# Side-chain swaps in a minibinder against an SHSP domain-containing protein

The target was an SHSP domain-containing protein from Mesangiospermae.

Target sequence: MTNTTSKDVAAFTDAKVDWRETPEAHVFKADLPGLKKEEVKVEVEDGNILQISGKRSSENEEKNDKWHRVERSSGKFMRRFKLPENAKVEEVKASMEKGVLSVTVPKMPERKPEVKSIDISG

Starting minibinder: SREEARVENLRFTVDTLLDEMLKDGEMRRRAERFKRKAARYRNDSRGFIRLVSREFVRLYDEWERRRQ

Structure prediction before any mutation:
């Protein structure tokens, strides 16, 4: 027995996304088999939330069709990730190849503490 | 674990969407009510998933329609 309400929650959980941090960037890779790049959105919200979303194309429903089994999800998905403070959100790049979305967020240079010697006059 | 990480990300996704709904005067009270209810499932992953499935999906769908 399939619970249709349970399948709707899958839109928020089922996209498989790996997030790794290199010295230069945060890199997110999402497995989105069967999706075209035009069906996927990559957005940054409030400067610190990366949102990957989209909708799989669904088959058109015809009036005379009978559906004996529906196990595929609604086709919608959304994942959100909090970007660390060192993320250059203005330089986010995304590409998609063979069903894998790659989102690269460069890191800002780390500021080093500065120490100055103060001359003592006399 | 992977399952715990997925639920944790689900919590983040839900929390951040609720924060956006709180900015919408029509959705604010319902978002606040859901947020209080979800807090009771802080240590109950299965219960939280069930709550999201039963209540959040409908709330989100209504909010999304309003934004169009």
């Amino acid at each position: 027995m399939t619970n249709t309400t349970s399948k709707d929650v899958a839109a928020f959980t089922d996209a498989k996304v790996d997030w790794r941090e290199t010295p230069e960037a945060h890199v997110f890779k999402a497995d989105l088999p069967g999706l075209k790049k035009e069906e996927v959105k990559v957005e940054v919200e409030d400067g610190n939330i990366l949102q990957i979303s989209g909708k799989r194309s669904s088959e058109n429903e015809e009036k005379n069709d009978k559906w004996h089994r529906v196990e595929r999800s609604s086709g919608k998905f959304m994942r959100r990730f909090k970007l660390p403070e060192n993320a250059k959100v203005e330089e986010v790049k995304a590409s998609m190849e063979k069903g894998v979305l790659s989102v690269t967020v460069p890191k800002m240079p780390e500021r080093k503490p500065e120490v100055k010697s103060i001359d003592i006059s006399g | 674990s992977r399952e715990e990480a997925r639920v944790e990300n689900l919590r983040f996704t839900v929390d951040t969407l609720l924060d956006e709904m709180l900015k919408d005067g029509e959705m604010r009270r319902r978002a606040e009510r859901f947020k209080r209810k979800a807090a009771r499932y802080r240590n109950d992953s299965r219960g939280f998933i069930r709550l999201v499935s039963r209540e959040f999906v409908r709330l989100y769908d209504e909010w999304e329609r309003r934004r169009q």

Nothing was measured at the bench; all structures and effects on binding were predicted computationally.

## Step 1. R6G/L17W

Both swaps lay in binder helix 1, where R6 only grazed target D14 and K16, and L17 rested against target M78 and R80. Predicted affinity was far lower, and the starting design remained the current lead. The variant could not be placed reliably on the target. Glycine may have loosened the helix, or tryptophan may have been too bulky for the space leucine filled.

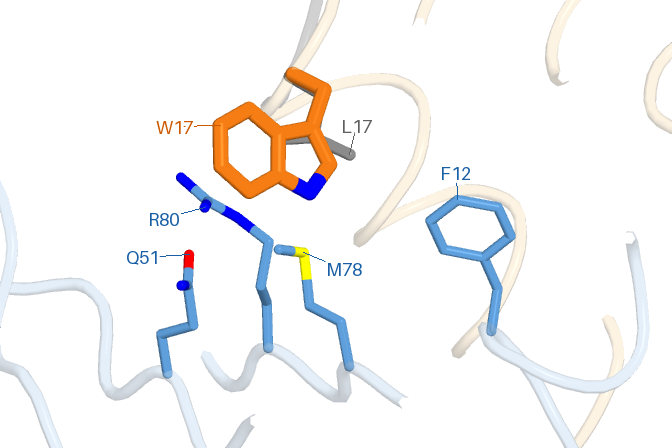
L17W overlaid on the earlier pose near target F12, M78 and R80, with the old side chain gray, the new one orange and target residues blue. Here and below, any dashes link polar atoms that lie close in one sampled model; the text goes by what most predictions agree on, which may be fewer bonds.

## Step 2. L17I/E20L

Binder L17, lying on target M78 and R80, was swapped together with E20, whose negative charge sat near target E45 and D46. The pair ranked far lower and was dropped. No dependable binding mode emerged. Any relief of charge repulsion was apparently outweighed, perhaps because β-branched isoleucine fitted poorly or because leucine was ill suited to the charged surroundings of position 20.

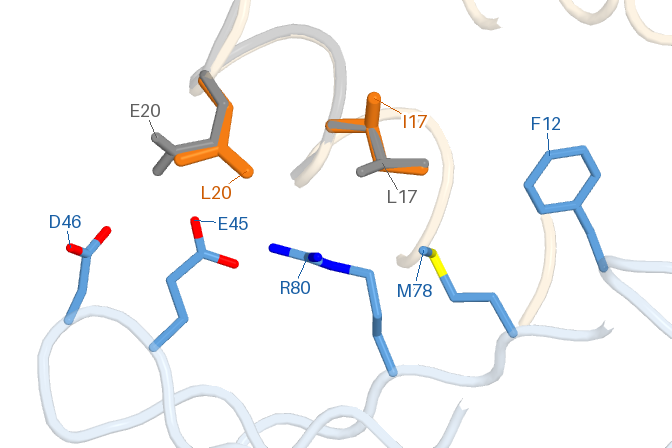
L17I/E20L overlaid on the earlier pose, with target E45, D46, M78 and R80.

## Step 3. E20D/E64Y

Binder E20 faced the acidic target residues E45 and D46, while E64, in helix 3, formed a salt bridge with target K76. The predicted effect was positive, and this variant became the current lead.

Binder D20 was still close to target E45, but no longer to D46, and it formed a salt bridge with target R80. Y64 packed against target K76. Elsewhere, binder T16 gained a backbone hydrogen bond to target R80 and L17 reached target F12, while packing was lost between binder T13 and target R80 and between binder S53 and target V9. The shorter acid plausibly held its charge in a better place, although neither swap was tested alone.

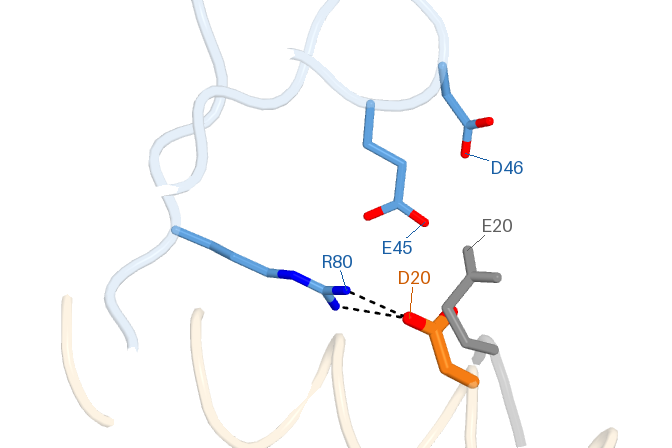
E20D with target E45, D46 and R80.

## Step 4. L17E

In the current lead, binder L17 nestled among target F12, M78 and R80. With glutamate there, the modelled interaction became much weaker, so leucine stayed. The complex had no well-defined arrangement. Although target R80 offered an opposite charge, the site probably needed a hydrophobic side chain, since burying a carboxylate beside phenylalanine and methionine costs it its hydration.

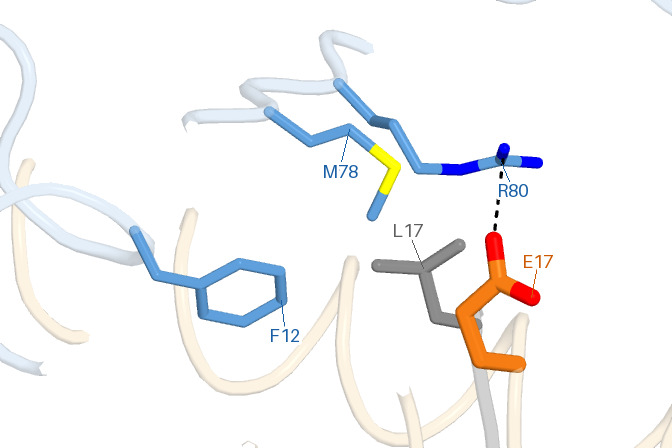
L17E with target F12, M78 and R80.

## Step 5. S53E

Binder S53, in helix 3, lay against target T13. Its swap to glutamate was predicted to be neutral and was not carried forward. E53 touched target V9 and T13 and hydrogen-bonded to the latter. These added contacts brought no evident gain, possibly because ordering and partly desolvating a long, charged side chain offset them.

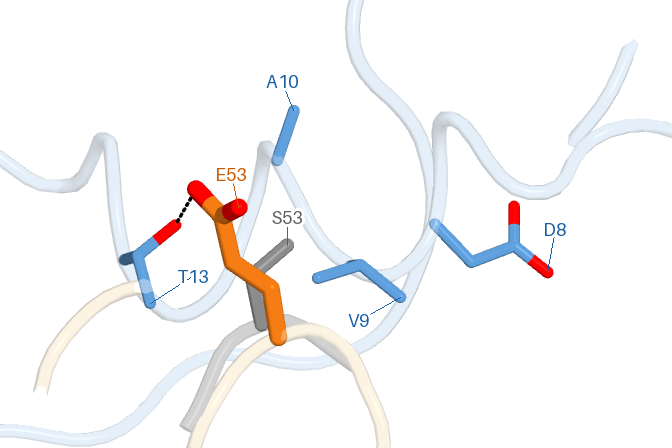
S53E with target D8, V9, A10 and T13.

## Step 6. T13E

The binder's T13, in helix 1, packed against target R79 and hydrogen-bonded to the backbone of target R80. Glutamate was predicted to be strongly deleterious, and the current lead was kept. No new contacts could be assigned with confidence. A close fit against the target backbone seemed to matter more here than a charge complementary to the nearby arginines.

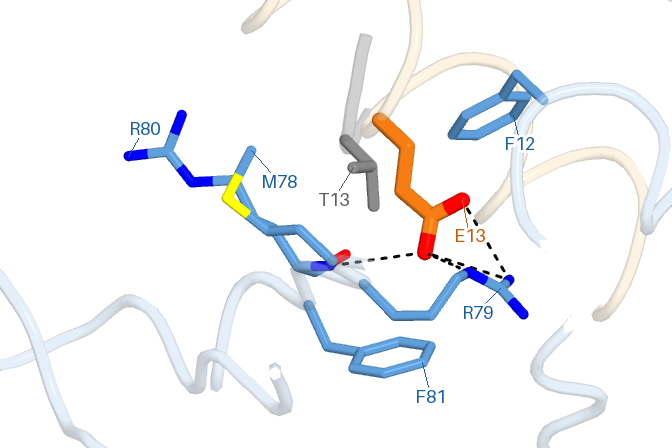
Binder T13E with target M78, R79, R80 and F81.

## Step 7. N9E/T16D

Binder N9 hydrogen-bonded to the backbone of target R80 and touched target F81, while T16 bonded to that arginine through both backbone and side chain. The variant ranked far below the current lead and was discarded. Its position on the target was uncertain. Unlike asparagine and threonine, ionized acidic side chains cannot donate hydrogen bonds, so either swap may have disrupted the network around target R80.

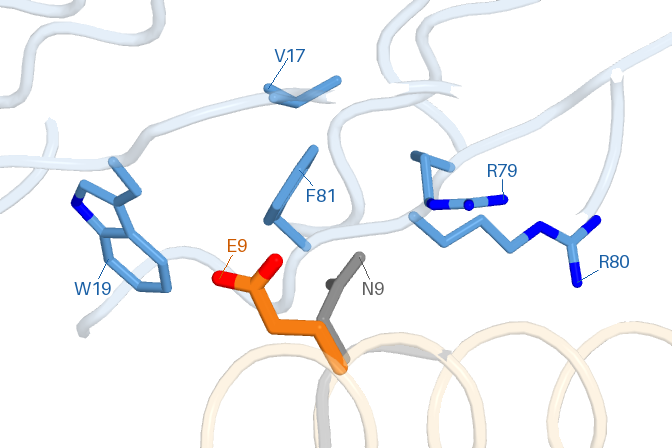
N9E overlaid on the earlier pose, with target W19, R79, R80 and F81.

## Step 8. N9Y/I49S

This step altered binder N9, the partner of target R80 and F81, and I49, which leaned on target T13 from helix 3. The predicted effect was strongly negative, and neither swap was retained. The model did not settle on a complex. Tyrosine probably could not reproduce asparagine's short reach to the backbone, and serine offered less nonpolar surface than isoleucine; either could have accounted for the loss.

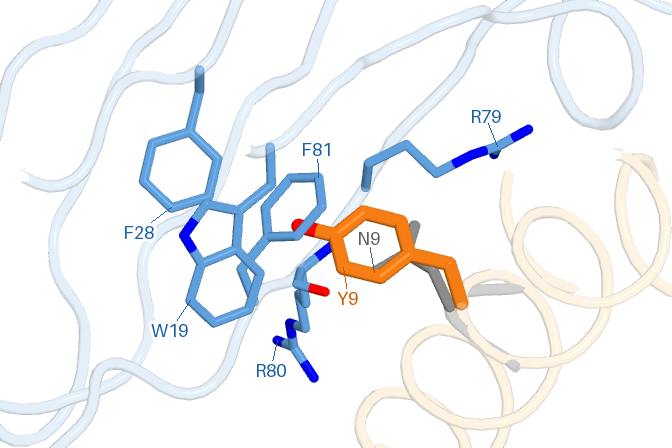
N9Y overlaid on the earlier pose, with target W19, F28, R80 and F81.

## Step 9. T13L

Leucine replaced binder T13, which contacted target R79 and the backbone of R80. Predicted affinity was much lower, leaving the current lead unchanged. No trustworthy pose was obtained. Because a nonpolar residue fared as glutamate had, the likelier cause was something the two shared: greater length and the absence of threonine's hydroxyl.

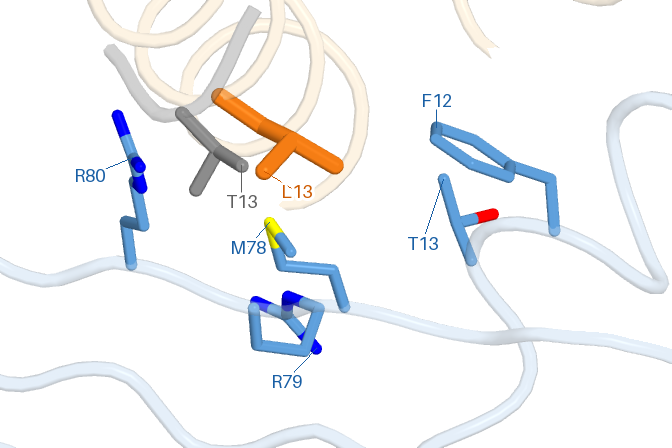
Binder T13L with target F12, M78, R79 and R80.

## Step 10. L10A/D20N

In helix 1, binder L10 packed against target F12, and D20 paired with target R80. The modelled interaction weakened sharply, and the variant was set aside. Its interface could not be defined. Alanine would have covered less of the aromatic ring, and asparagine kept aspartate's size without the charge needed for a salt bridge, but these possible costs were not separated.

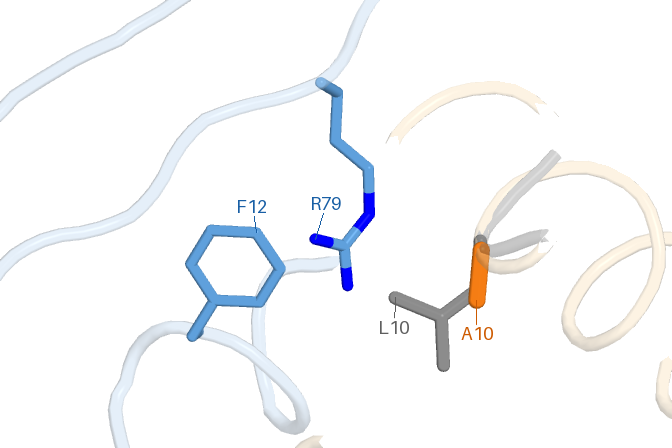
L10A overlaid on the earlier pose, with target F12 and R79.

## Step 11. R6K/F56Y

Binder R6 hydrogen-bonded to the backbone of target T13, close to the like charges of target K16 and R79. F56, in helix 3, rested on target F12. Together the swaps were predicted to be deleterious, and the current lead stood. The binding geometry was unreliable, although both changes were conservative. Lysine kept the positive charge and may have lost the hydrogen bond, while tyrosine may have pushed a hydroxyl into a nonpolar contact.

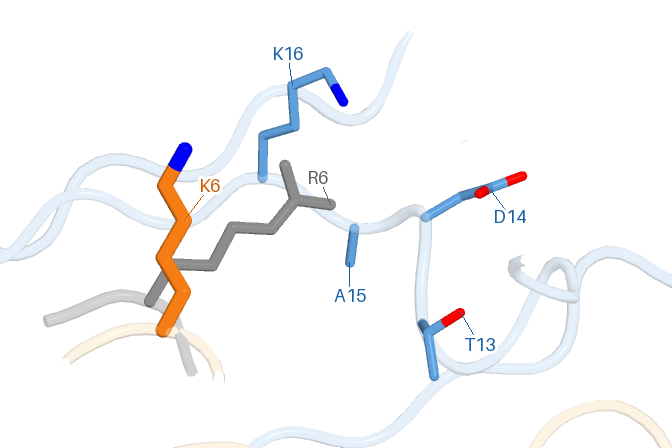
R6K with target T13, D14, A15 and K16.

## Step 12. T13M/T16E

Binder T13 and T16 both hydrogen-bonded to target R80, and the former also touched target R79. This combination ranked far lower and was not kept. It yielded no credible docked structure. The result agreed with the earlier losses at binder position 13, where long side chains appeared not to fit, and so said little about T16E itself.

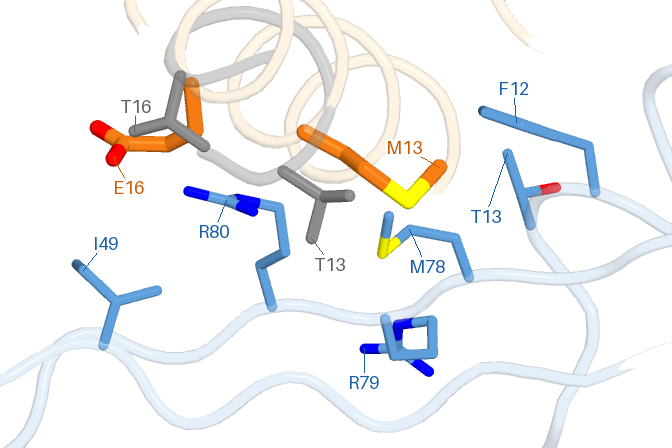
Binder T13M/T16E with target I49, M78, R79 and R80.

## Step 13. D20E/V57P

Binder D20, salt-bridged to target R80, reverted to glutamate, and proline replaced V57, a helix 3 contact of target F12. The predicted effect was large and negative, so both swaps were rejected. The binder's placement was left in doubt. Proline lacks the amide hydrogen that sustains a helix and was the likelier cause, given that the starting design had formed an interface with E20.

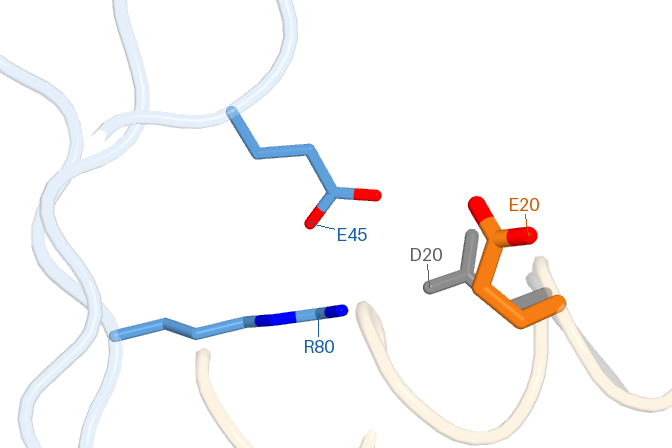
D20E overlaid on the earlier pose, with target E45 and R80.

## Step 14. V52T/Y64E

In helix 3, binder V52 touched target F12 and T13, and Y64 lay along target K76. Predicted affinity was essentially unchanged, and the current lead was retained. T52, similar in shape to valine, kept both contacts. E64 restored the salt bridge with target K76, and binder R6 gained packing against target K16. Unless the swaps offset each other, position 64 accepted either residue, hinting that E20D had mattered more in step 3.

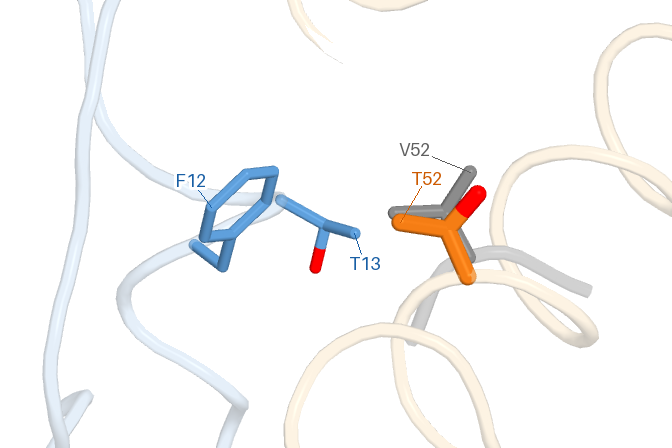
V52T with target F12 and T13.

## Step 15. R6Y/V52M

Binder R6 bonded to the backbone of target T13 near the positive target residues K16 and R79, while V52 sat against target F12 and T13. The modelled interaction became much stronger, making this variant the current lead.

Y6 preserved the hydrogen bond and packed against target K16. M52 touched target F12 but not target T13, and binder L17 lost its contact with target F12. Tyrosine plausibly helped by removing charge repulsion while offering a flat ring to the lysine's aliphatic chain, though this step alone could not assign the credit.

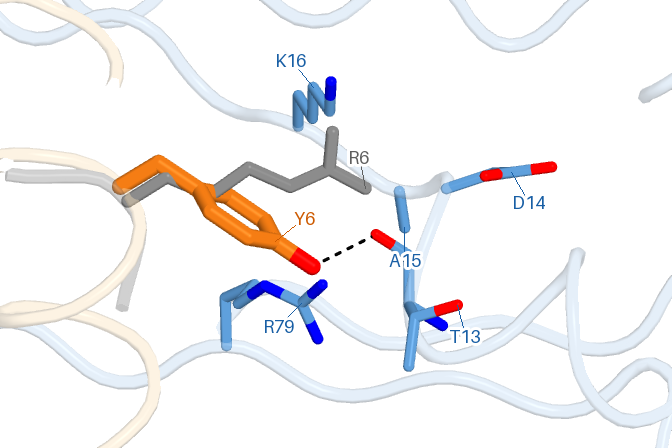
R6Y with target T13, K16 and R79.

## Step 16. M52V

Binder M52, in contact with target F12, was returned to valine. The variant ranked higher and took over as the current lead. V52 again touched both target F12 and T13, suggesting that a compact, branched side chain suited the site, as threonine also had. The design now differed from the step 3 lead only by R6Y, which identified that swap as the source of the large predicted gain.

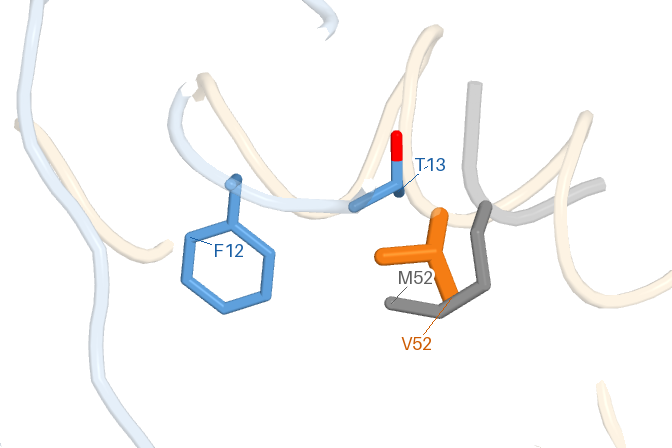
M52V with target F12 and T13.

## Step 17. T13R/R46I

Binder T13 engaged target R79 and the R80 backbone, whereas R46, in helix 3, had no persistent contact with the target. Predicted affinity was far lower, and the variant was abandoned. No convincing complex was found. T13R was the more probable cause, since it again replaced the small hydroxyl-bearing residue with a long one and also brought positive charge near two target arginines.

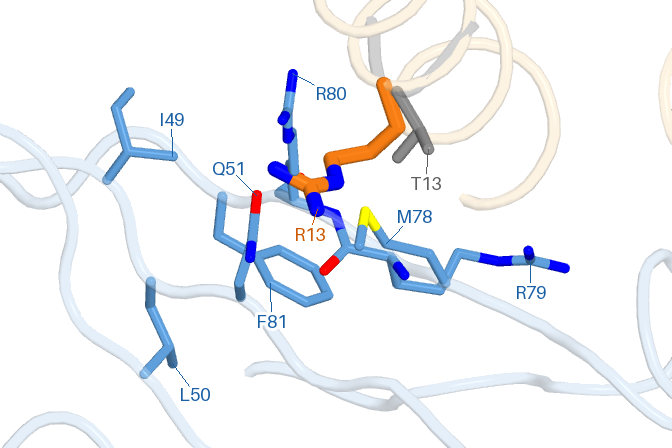
Binder T13R overlaid on the earlier pose, with target I49, Q51, R79 and R80.

## Step 18. S53A/Y64E

In the current lead, binder S53 touched target V9, and Y64 packed against target K55 and K76. The pair was predicted to be deleterious and was not adopted.

A53 only brushed target A10 and T13, and E64 scarcely reached target K76. Binder L17 also lost its packing against target M78, and binder D61 its salt bridge with target K76. Because Y64E had been part of a neutral pair in step 14, where it formed a salt bridge, the decline may have reflected S53A, the missing bridges in this background, or both.

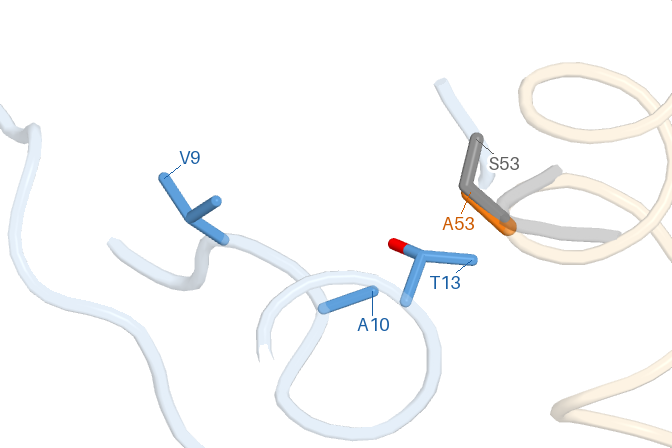
S53A with target V9, A10 and T13.

## The best design and what the predictions favored

The step 16 lead was the best design overall. It carried R6Y/E20D/E64Y, ranked far higher than the starting design and had a confidently predicted interface.

Final sequence: SREEAYVENLRFTVDTLLDDMLKDGEMRRRAERFKRKAARYRNDSRGFIRLVSREFVRLYDEWYRRRQ

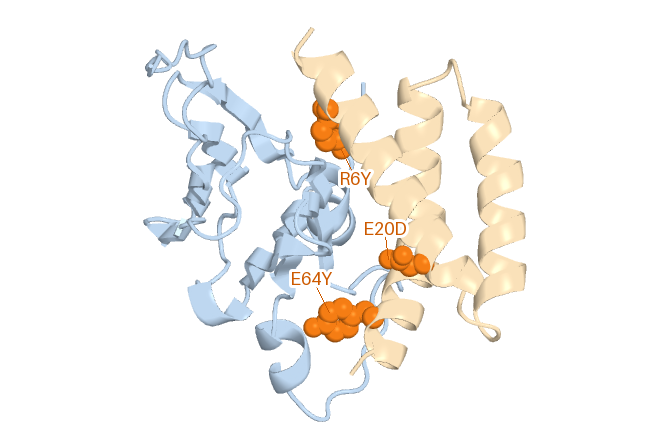
The whole final complex, with the target pale blue, the binder pale orange and the side chains of R6Y/E20D/E64Y as orange spheres.

On binder helix 1, the predictions favored short polar side chains around target R80: N9 and T13 bonding to its backbone, T16 adding hydrogen bonds and D20 supplying a salt bridge. The evidence was firmest for binder T13, as the others were changed only in pairs. The clearest predicted gain came from tyrosine at position 6, an uncharged, hydrogen-bonding aromatic residue beside target K16.

The favored designs also surrounded target F12 with binder L10, V52, F56, V57 and Y60, and covered target M78 with L17 and Y60. Valine was preferred to methionine at position 52. The binder's own F12 packed against target I49 and R80 to K82 but, like Y60, was never varied. Binder positions 53 and 64 appeared more tolerant, although S53A/Y64E lowered predicted affinity.

The predictions argued most directly against long side chains at binder position 13, an acid at position 17 and arginine at position 6. Paired swaps further cautioned against replacing binder N9, trimming the hydrophobic contacts, or placing glycine or proline within the binding helices.